Mutating a minibinder against a Neobacillus XRE-family regulator

The target is a transcriptional regulator with an XRE-family HTH domain, from Neobacillus.

Target sequence, possibly one domain of the protein: MTEAKKDTYIGTGLRRLRKERGWTQEELAGKSKLEPRTIQKLESNENTPTLNTICSLAESFEMEHWEFLKNIKDEMVYRYAEKKHPKS

Starting binder: DRSRDRRDRDDRDRELREVFLALFARFFREVIRALKNKGSKYSRKQIKAMIKFLKKFIKAFIEEAQ

Co-folded model of the target and the binder:
Amino acid sequence: MTEAKKDTYIGTGLRRLRKERGWTQEELAGKSKLEPRTIQKLESNENTPTLNTICSLAESFEMEHWEFLKNIKDEMVYRYAEKKHPKS
Amino acid sequence: DRSRDRRDRDDRDRELREVFLALFARFFREVIRALKNKGSKYSRKQIKAMIKFLKKFIKAFIEEAQ
Repeated sequence: MTEAKKDTYIGTGLRRLRKERGWTQEELAGKSKLEPRTIQKLESNENTPTLNTICSLAESFEMEHWEFLKNIKDEMVYRYAEKKHPKS
Repeated sequence: DRSRDRRDRDDRDRELREVFLALFARFFREVIRALKNKGSKYSRKQIKAMIKFLKKFIKAFIEEAQ
């Protein structure tokens, strides 16, 4: 049985924090040891973050992991995940 | 989900609680999968740190929701 589940997206807050530091997506990717495409998809609310990803991003911003989430909480989007599509 | 008046603000607060609970559930499942996966890419030290973070997460959520 396939049930749609709401999920949490962090793109708006992530983009704000990145731009506040004057970083490009590629620079953030390098600092967080993530792929630039991963940053791009997170910021566009196409993907949701894993806990490991949250840890990596928070460290890049020099924030404790919980403080990172608190900083962006009011900008989080909670909506149903879209079904996977063969195209991106 | 509009924030025009006090009813909209109350709906936003409820939505934020749902957002945090959903996020916690996903992170908790991530830890559970790592513990069940015979070839987990996370070390025991990393898993312990993830669990410690989840404890802080739920504590802060309880304080925020009051």

All structures and binding effects here are computed, and none has been measured.

1. We begin with the binder mutations E30->A/F53->L/F57->E. E30 hydrogen-bonds to the backbone of target L51 and N52, while the phenylalanines between them cover target L51, H65, W66 and L69. The combination is expected to hurt. No reliable bound structure emerges, plausibly because it removes hydrogen bonds and brings a charge to a hydrophobic patch.

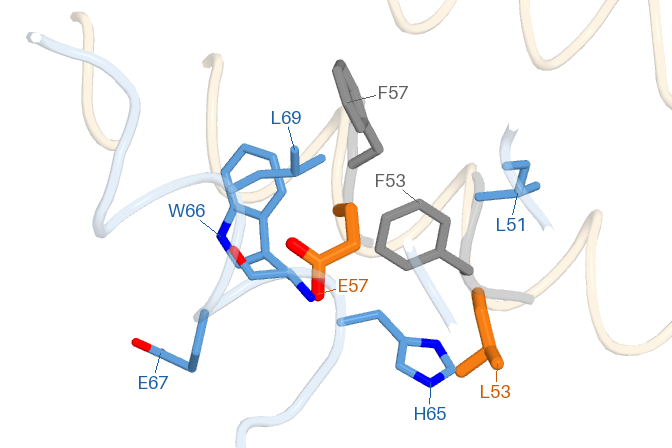
F53->L/F57->E laid onto the earlier pose near target L51, W66 and L69, with old side chains gray, new ones orange and target residues blue. The close-ups each come from a single predicted structure, whose polar contacts are dashed; the text follows the consensus of the predictions, so the two can differ.

2. E15->R/L16->E alters the binder's first helix, where E15 grazes target Y78 and L16 grazes target K73 and D74. Predicted binding is about unchanged, so we keep the starting design. R15 finds no lasting partner, and E16 sits near the like charge of target D74. These positions seem to contribute little in this pose.

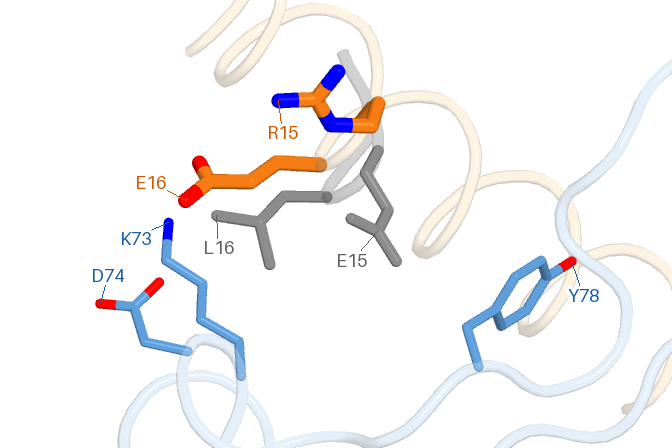
E15->R/L16->E beside target K73, D74 and Y78.

3. In F27->I/E30->D/F53->I, all the original residues touch target L51, with F27 also reaching target T50 and I54. This mutant is expected to hurt, and its placement is uncertain. Hydrophobicity and charge are preserved, which suggests that shape or reach matters: isoleucine lacks the flat ring, and aspartate is shorter than glutamate.

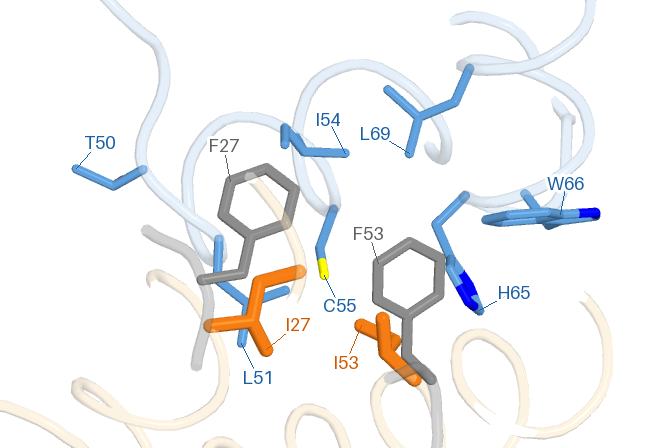
F27->I/F53->I among target T50, L51, I54, W66 and L69.

4. Next comes F27->Y/E30->I/L54->G. F27 and E30 lie against target T50 and L51, and the binder's L54 just brushes that leucine. Together the mutations are expected to hurt. There is no dependable pose to inspect, but isoleucine cannot make glutamate's side-chain hydrogen bonds, and glycine may weaken the second helix.

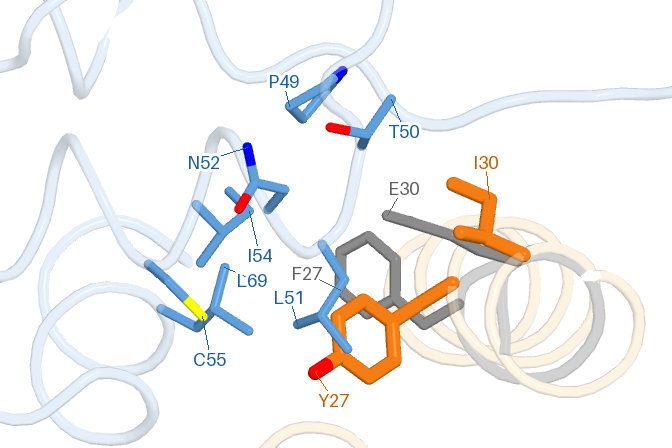
F27->Y/E30->I laid onto the earlier pose near target T50, L51, N52 and I54.

5. A22->E replaces a small first-helix residue that rests on target Y78. On its own, it is expected to hurt. The bound arrangement becomes uncertain, perhaps because a longer, charged side chain fits poorly where a methyl group met the ring.

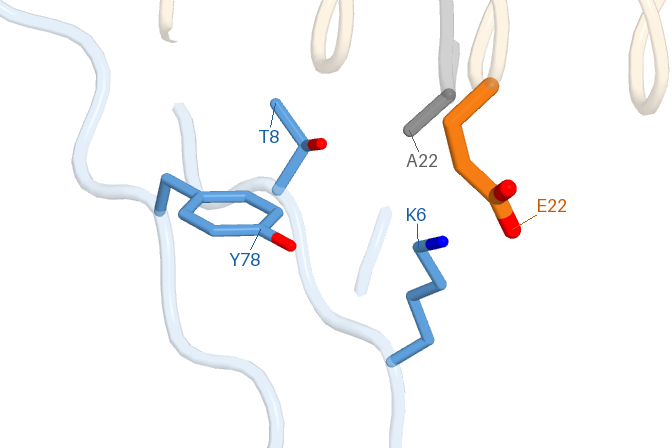
A22->E with target K6, T8 and Y78.

6. Now take R12->H/R26->K. R12 skims target D74, while R26 forms a salt bridge with target D7 and a hydrogen bond to the backbone of target P49. The pair is expected to help and becomes the running best. K26 keeps both interactions, packs against target D7 and adds a hydrogen bond to target T48, whereas H12 remains marginal. Lysine may fit these loops better, though neither mutation is tested alone.

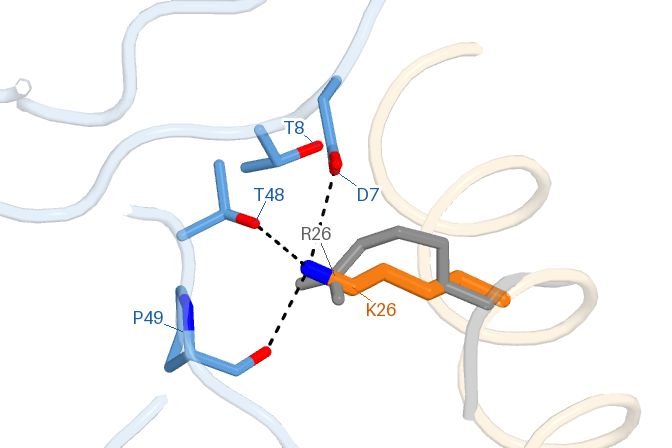
R26->K with target D7, T8, T48 and P49.

7. F27->Y/F57->Y adds a hydroxyl to each ring. F27 contacts target T50 and L51, and F57 contacts target W66 and L69. The additions are expected to hurt, leaving no convincing pose. Burying a hydroxyl without a hydrogen-bond partner is costly, and either site could be paying that price.

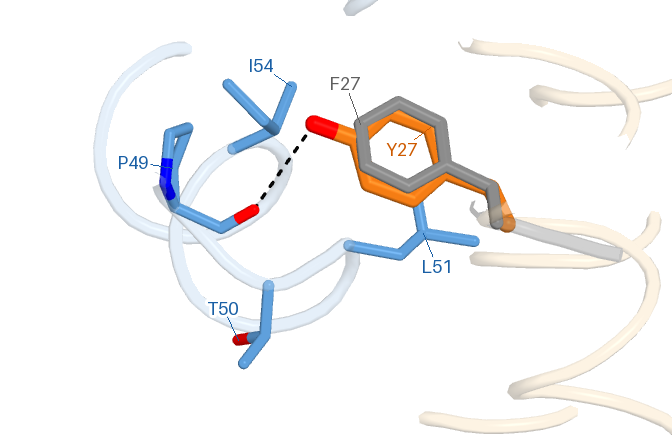
F27->Y with target P49, T50, L51 and I54.

8. H12->V/L16->V/A65->F changes lightly engaged positions. H12 brushes target D74, L16 brushes target K73 and D74, and A65, at the binder's tail, has no stable partner. This set is expected to help, and we carry it forward. V12 now lies against target V77, Y80, A81 and K84, V16 against target K73, M76, V77 and Y80, and F65 against target K73. The first helix leaves target Y78, while binder D8 reaches target K84 and H85, and binder D11 forms a salt bridge with that lysine. Compact hydrophobic side chains may let the helices settle together differently, although the credit belongs to the whole set.

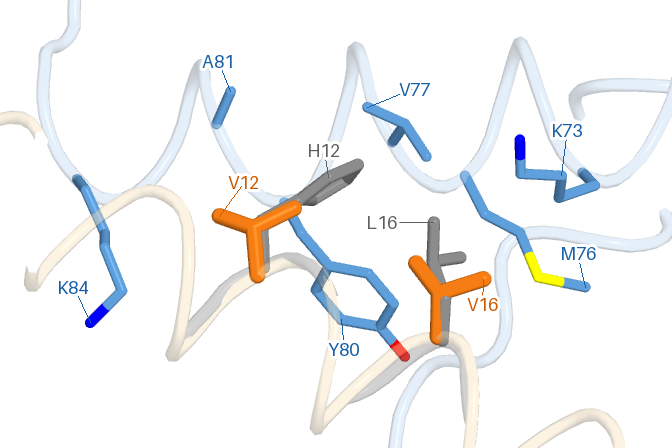
H12->V/L16->V, with the old binder laid onto the new pose, beside target M76, V77, Y80, A81 and K84.

9. D11->E/V12->K/E15->A stays in that region. D11 pairs with target K84, V12 sits by target V77, Y80 and A81, and E15 pairs with target K6 while touching target Y80. These mutations are expected to hurt badly. No trustworthy pose remains, possibly because a long, charged residue enters a hydrophobic contact just as the salt bridge to target K6 is removed.

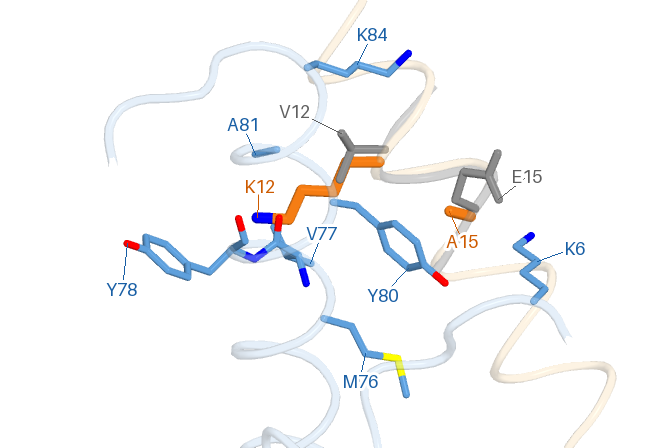
V12->K/E15->A laid onto the earlier pose near target K6, V77, Y80 and K84.

10. V19->W/F20->V enlarges one residue and shrinks its neighbor. V19 touches target T8, M76 and Y80, and F20 touches target L69, K73 and M76. The exchange is expected to hurt greatly, and the binder cannot be placed reliably. Tryptophan may crowd one site while valine leaves the other underfilled.

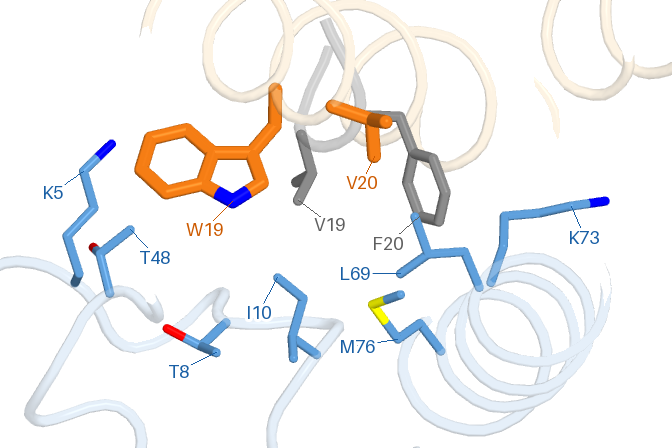
V19->W/F20->V among target T8, I10, L69, K73 and M76.

11. With E30->F/F61->H, we replace the glutamate that packs against target T50 and L51 and bonds to the latter's backbone, along with a ring that grazes target W66. This is expected to hurt a great deal. F30 only skims target L51, H61 has no lasting contact, and binder K26 loses its packing against target T48. A ring apparently cannot stand in for the backbone hydrogen bond, though H61 may share the blame.

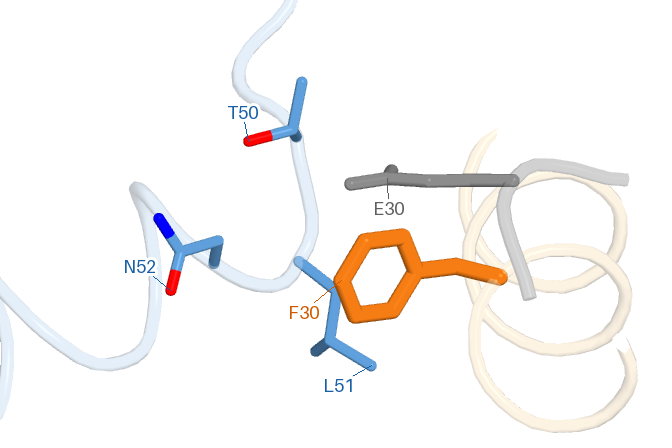
E30->F with target T50, L51 and N52.

12. E30->S/E64->T shortens that same glutamate and also E64, which leans on target W66 and K73 and forms a salt bridge with the lysine. The mutant is expected to hurt severely. S30 loses steady contact, and T64 touches target K73 without a salt bridge, while binder V19 gains contact with target I10. Short, neutral side chains probably lack the reach and charge these sites favor.

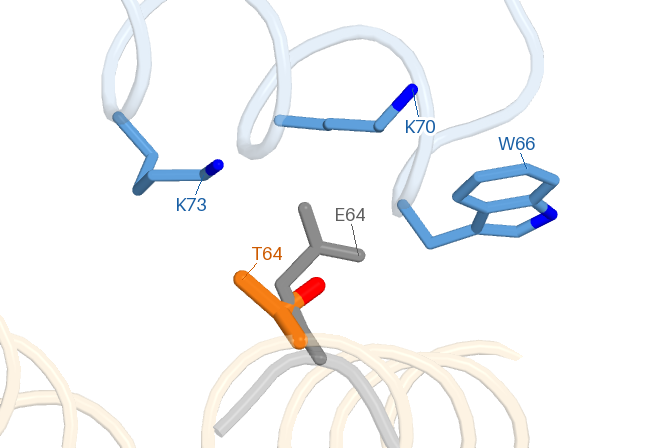
E64->T with target W66, K70 and K73.

13. Consider F20->P/Q46->D/L54->V. F20 rests on target L69, K73 and M76, Q46 lightly meets target N52, and L54 has no persistent target contact. The combination is expected to hurt substantially, with no reliable pose. Proline is a likely suspect, since it removes the ring and interrupts the first helix's backbone hydrogen bonding, but its effect is not isolated.

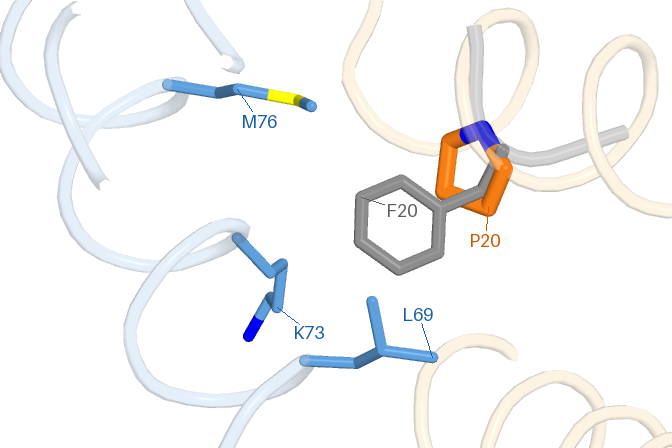
F20->P laid onto the earlier pose near target L69, K73 and M76.

14. V12->H/K26->Y restores histidine where valine meets target V77, Y80, A81 and K84, and replaces a lysine now resting on target T48. Doing so is expected to hurt. H12 bonds to target D74 and touches target V77, while Y26 meets target K5 and T48. Binder E18 gains a salt bridge to target K84, and binder L23 gains packing, but D8 and D11 lose their partners. The first helix seems to shift into a less favorable seat despite its new contacts.

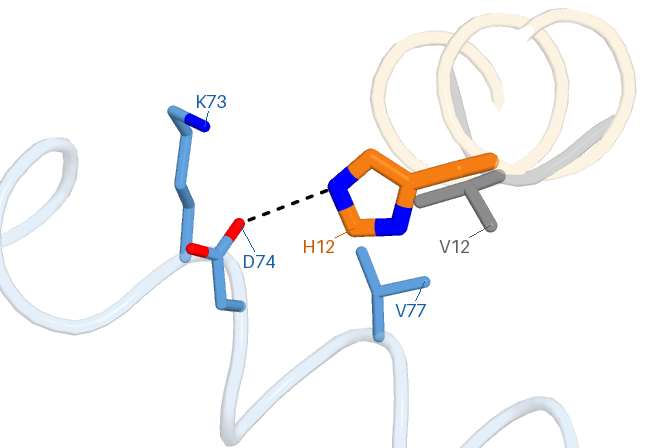
V12->H, with the old binder laid onto the new pose, beside target K73, D74 and V77.

15. K48->E reverses a charge on the second helix, at a residue with no regular target partner. It is expected to make little difference, and the running best stands. E48 also stays clear of the target, which probably explains the tolerance.

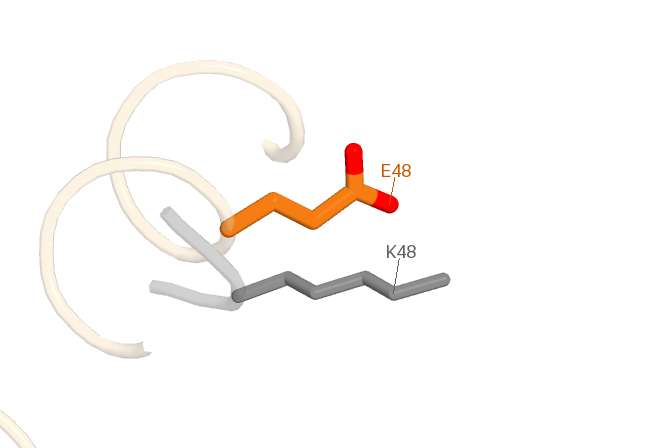
K48->E, with no target residue near enough to draw.

16. In L23->F/E30->K/V31->I, L23 lightly touches target I10, T48 and P49, E30 bonds to the backbone of target L51, and V31 grazes that leucine. These changes are expected to hurt sharply, and no clear pose emerges. Lysine cannot accept a hydrogen bond as glutamate does, and the larger neighbors may add crowding.

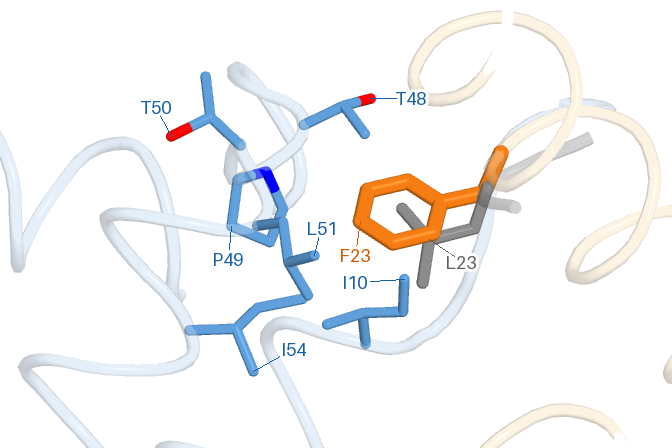
L23->F among target I10, T48, P49 and I54.

17. A60->F changes a second-helix alanine that touches target W66. This single mutation is expected to help greatly and becomes the running best. F60 spans target W66, L69, K70 and K73, probably covering nonpolar surface, including the lysines' hydrocarbon stems, that alanine cannot reach. Elsewhere, binder K26 regains its bond to the backbone of target P49, and binder V19 and M50 add packing against target K6 and N52, respectively. Binder V16 gives up target Y80, and binder F20 gives up target L69.

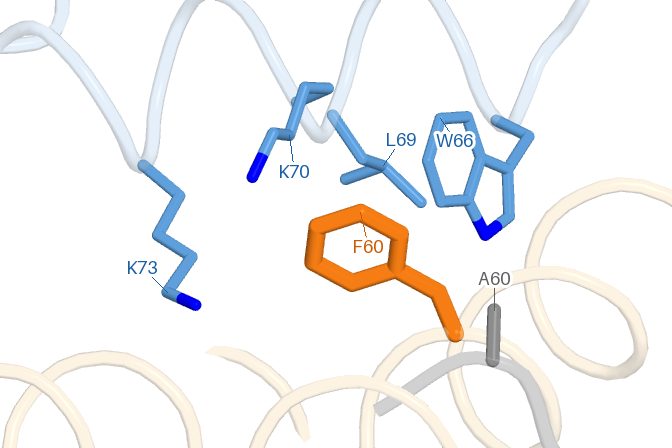
A60->F with target W66, L69, K70 and K73.

The best design overall carries R12->V/L16->V/R26->K/A60->F/A65->F and is predicted to bind far better than the starting design.

Its sequence is: DRSRDRRDRDDVDREVREVFLALFAKFFREVIRALKNKGSKYSRKQIKAMIKFLKKFIKFFIEEFQ

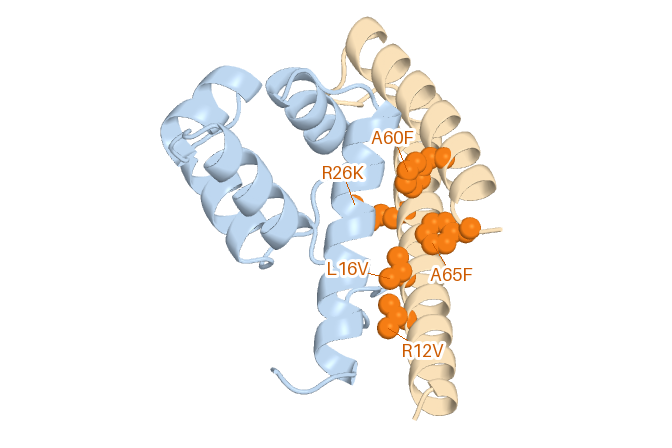
The final complex, with the target pale blue, the binder pale orange and side chains that differ from the start as orange spheres.

So what does this target want? The predictions favor phenylalanines at binder positions 20, 27, 53, 57 and 60, covering the surface around target L51, W66, L69 and M76. Position 60 has the clearest support because it is changed alone. Along the first helix, they favor compact hydrophobic residues at 12, 16 and 19, facing the target helix around M76, V77 and Y80. The valines at 12 and 16 arrive together with F65, so their separate contributions are unknown.

Around that core, the predictions favor polar side chains with enough reach: glutamate at 30 for the backbone of target L51, lysine at 26 for the backbone of target P49, and acidic residues at 11, 15 and 64 for target K84, K6 and the K70 and K73 pair, respectively.

They argue against replacing binder E30, since every mutant that does so is expected to hurt, though each carries other mutations too. With the same caution, they disfavor shrinking the contacting phenylalanines or making them more polar, putting lysine at 12 or tryptophan at 19, and placing proline within the first helix. Glutamate at 22 is disfavored on its own, at least in the starting design.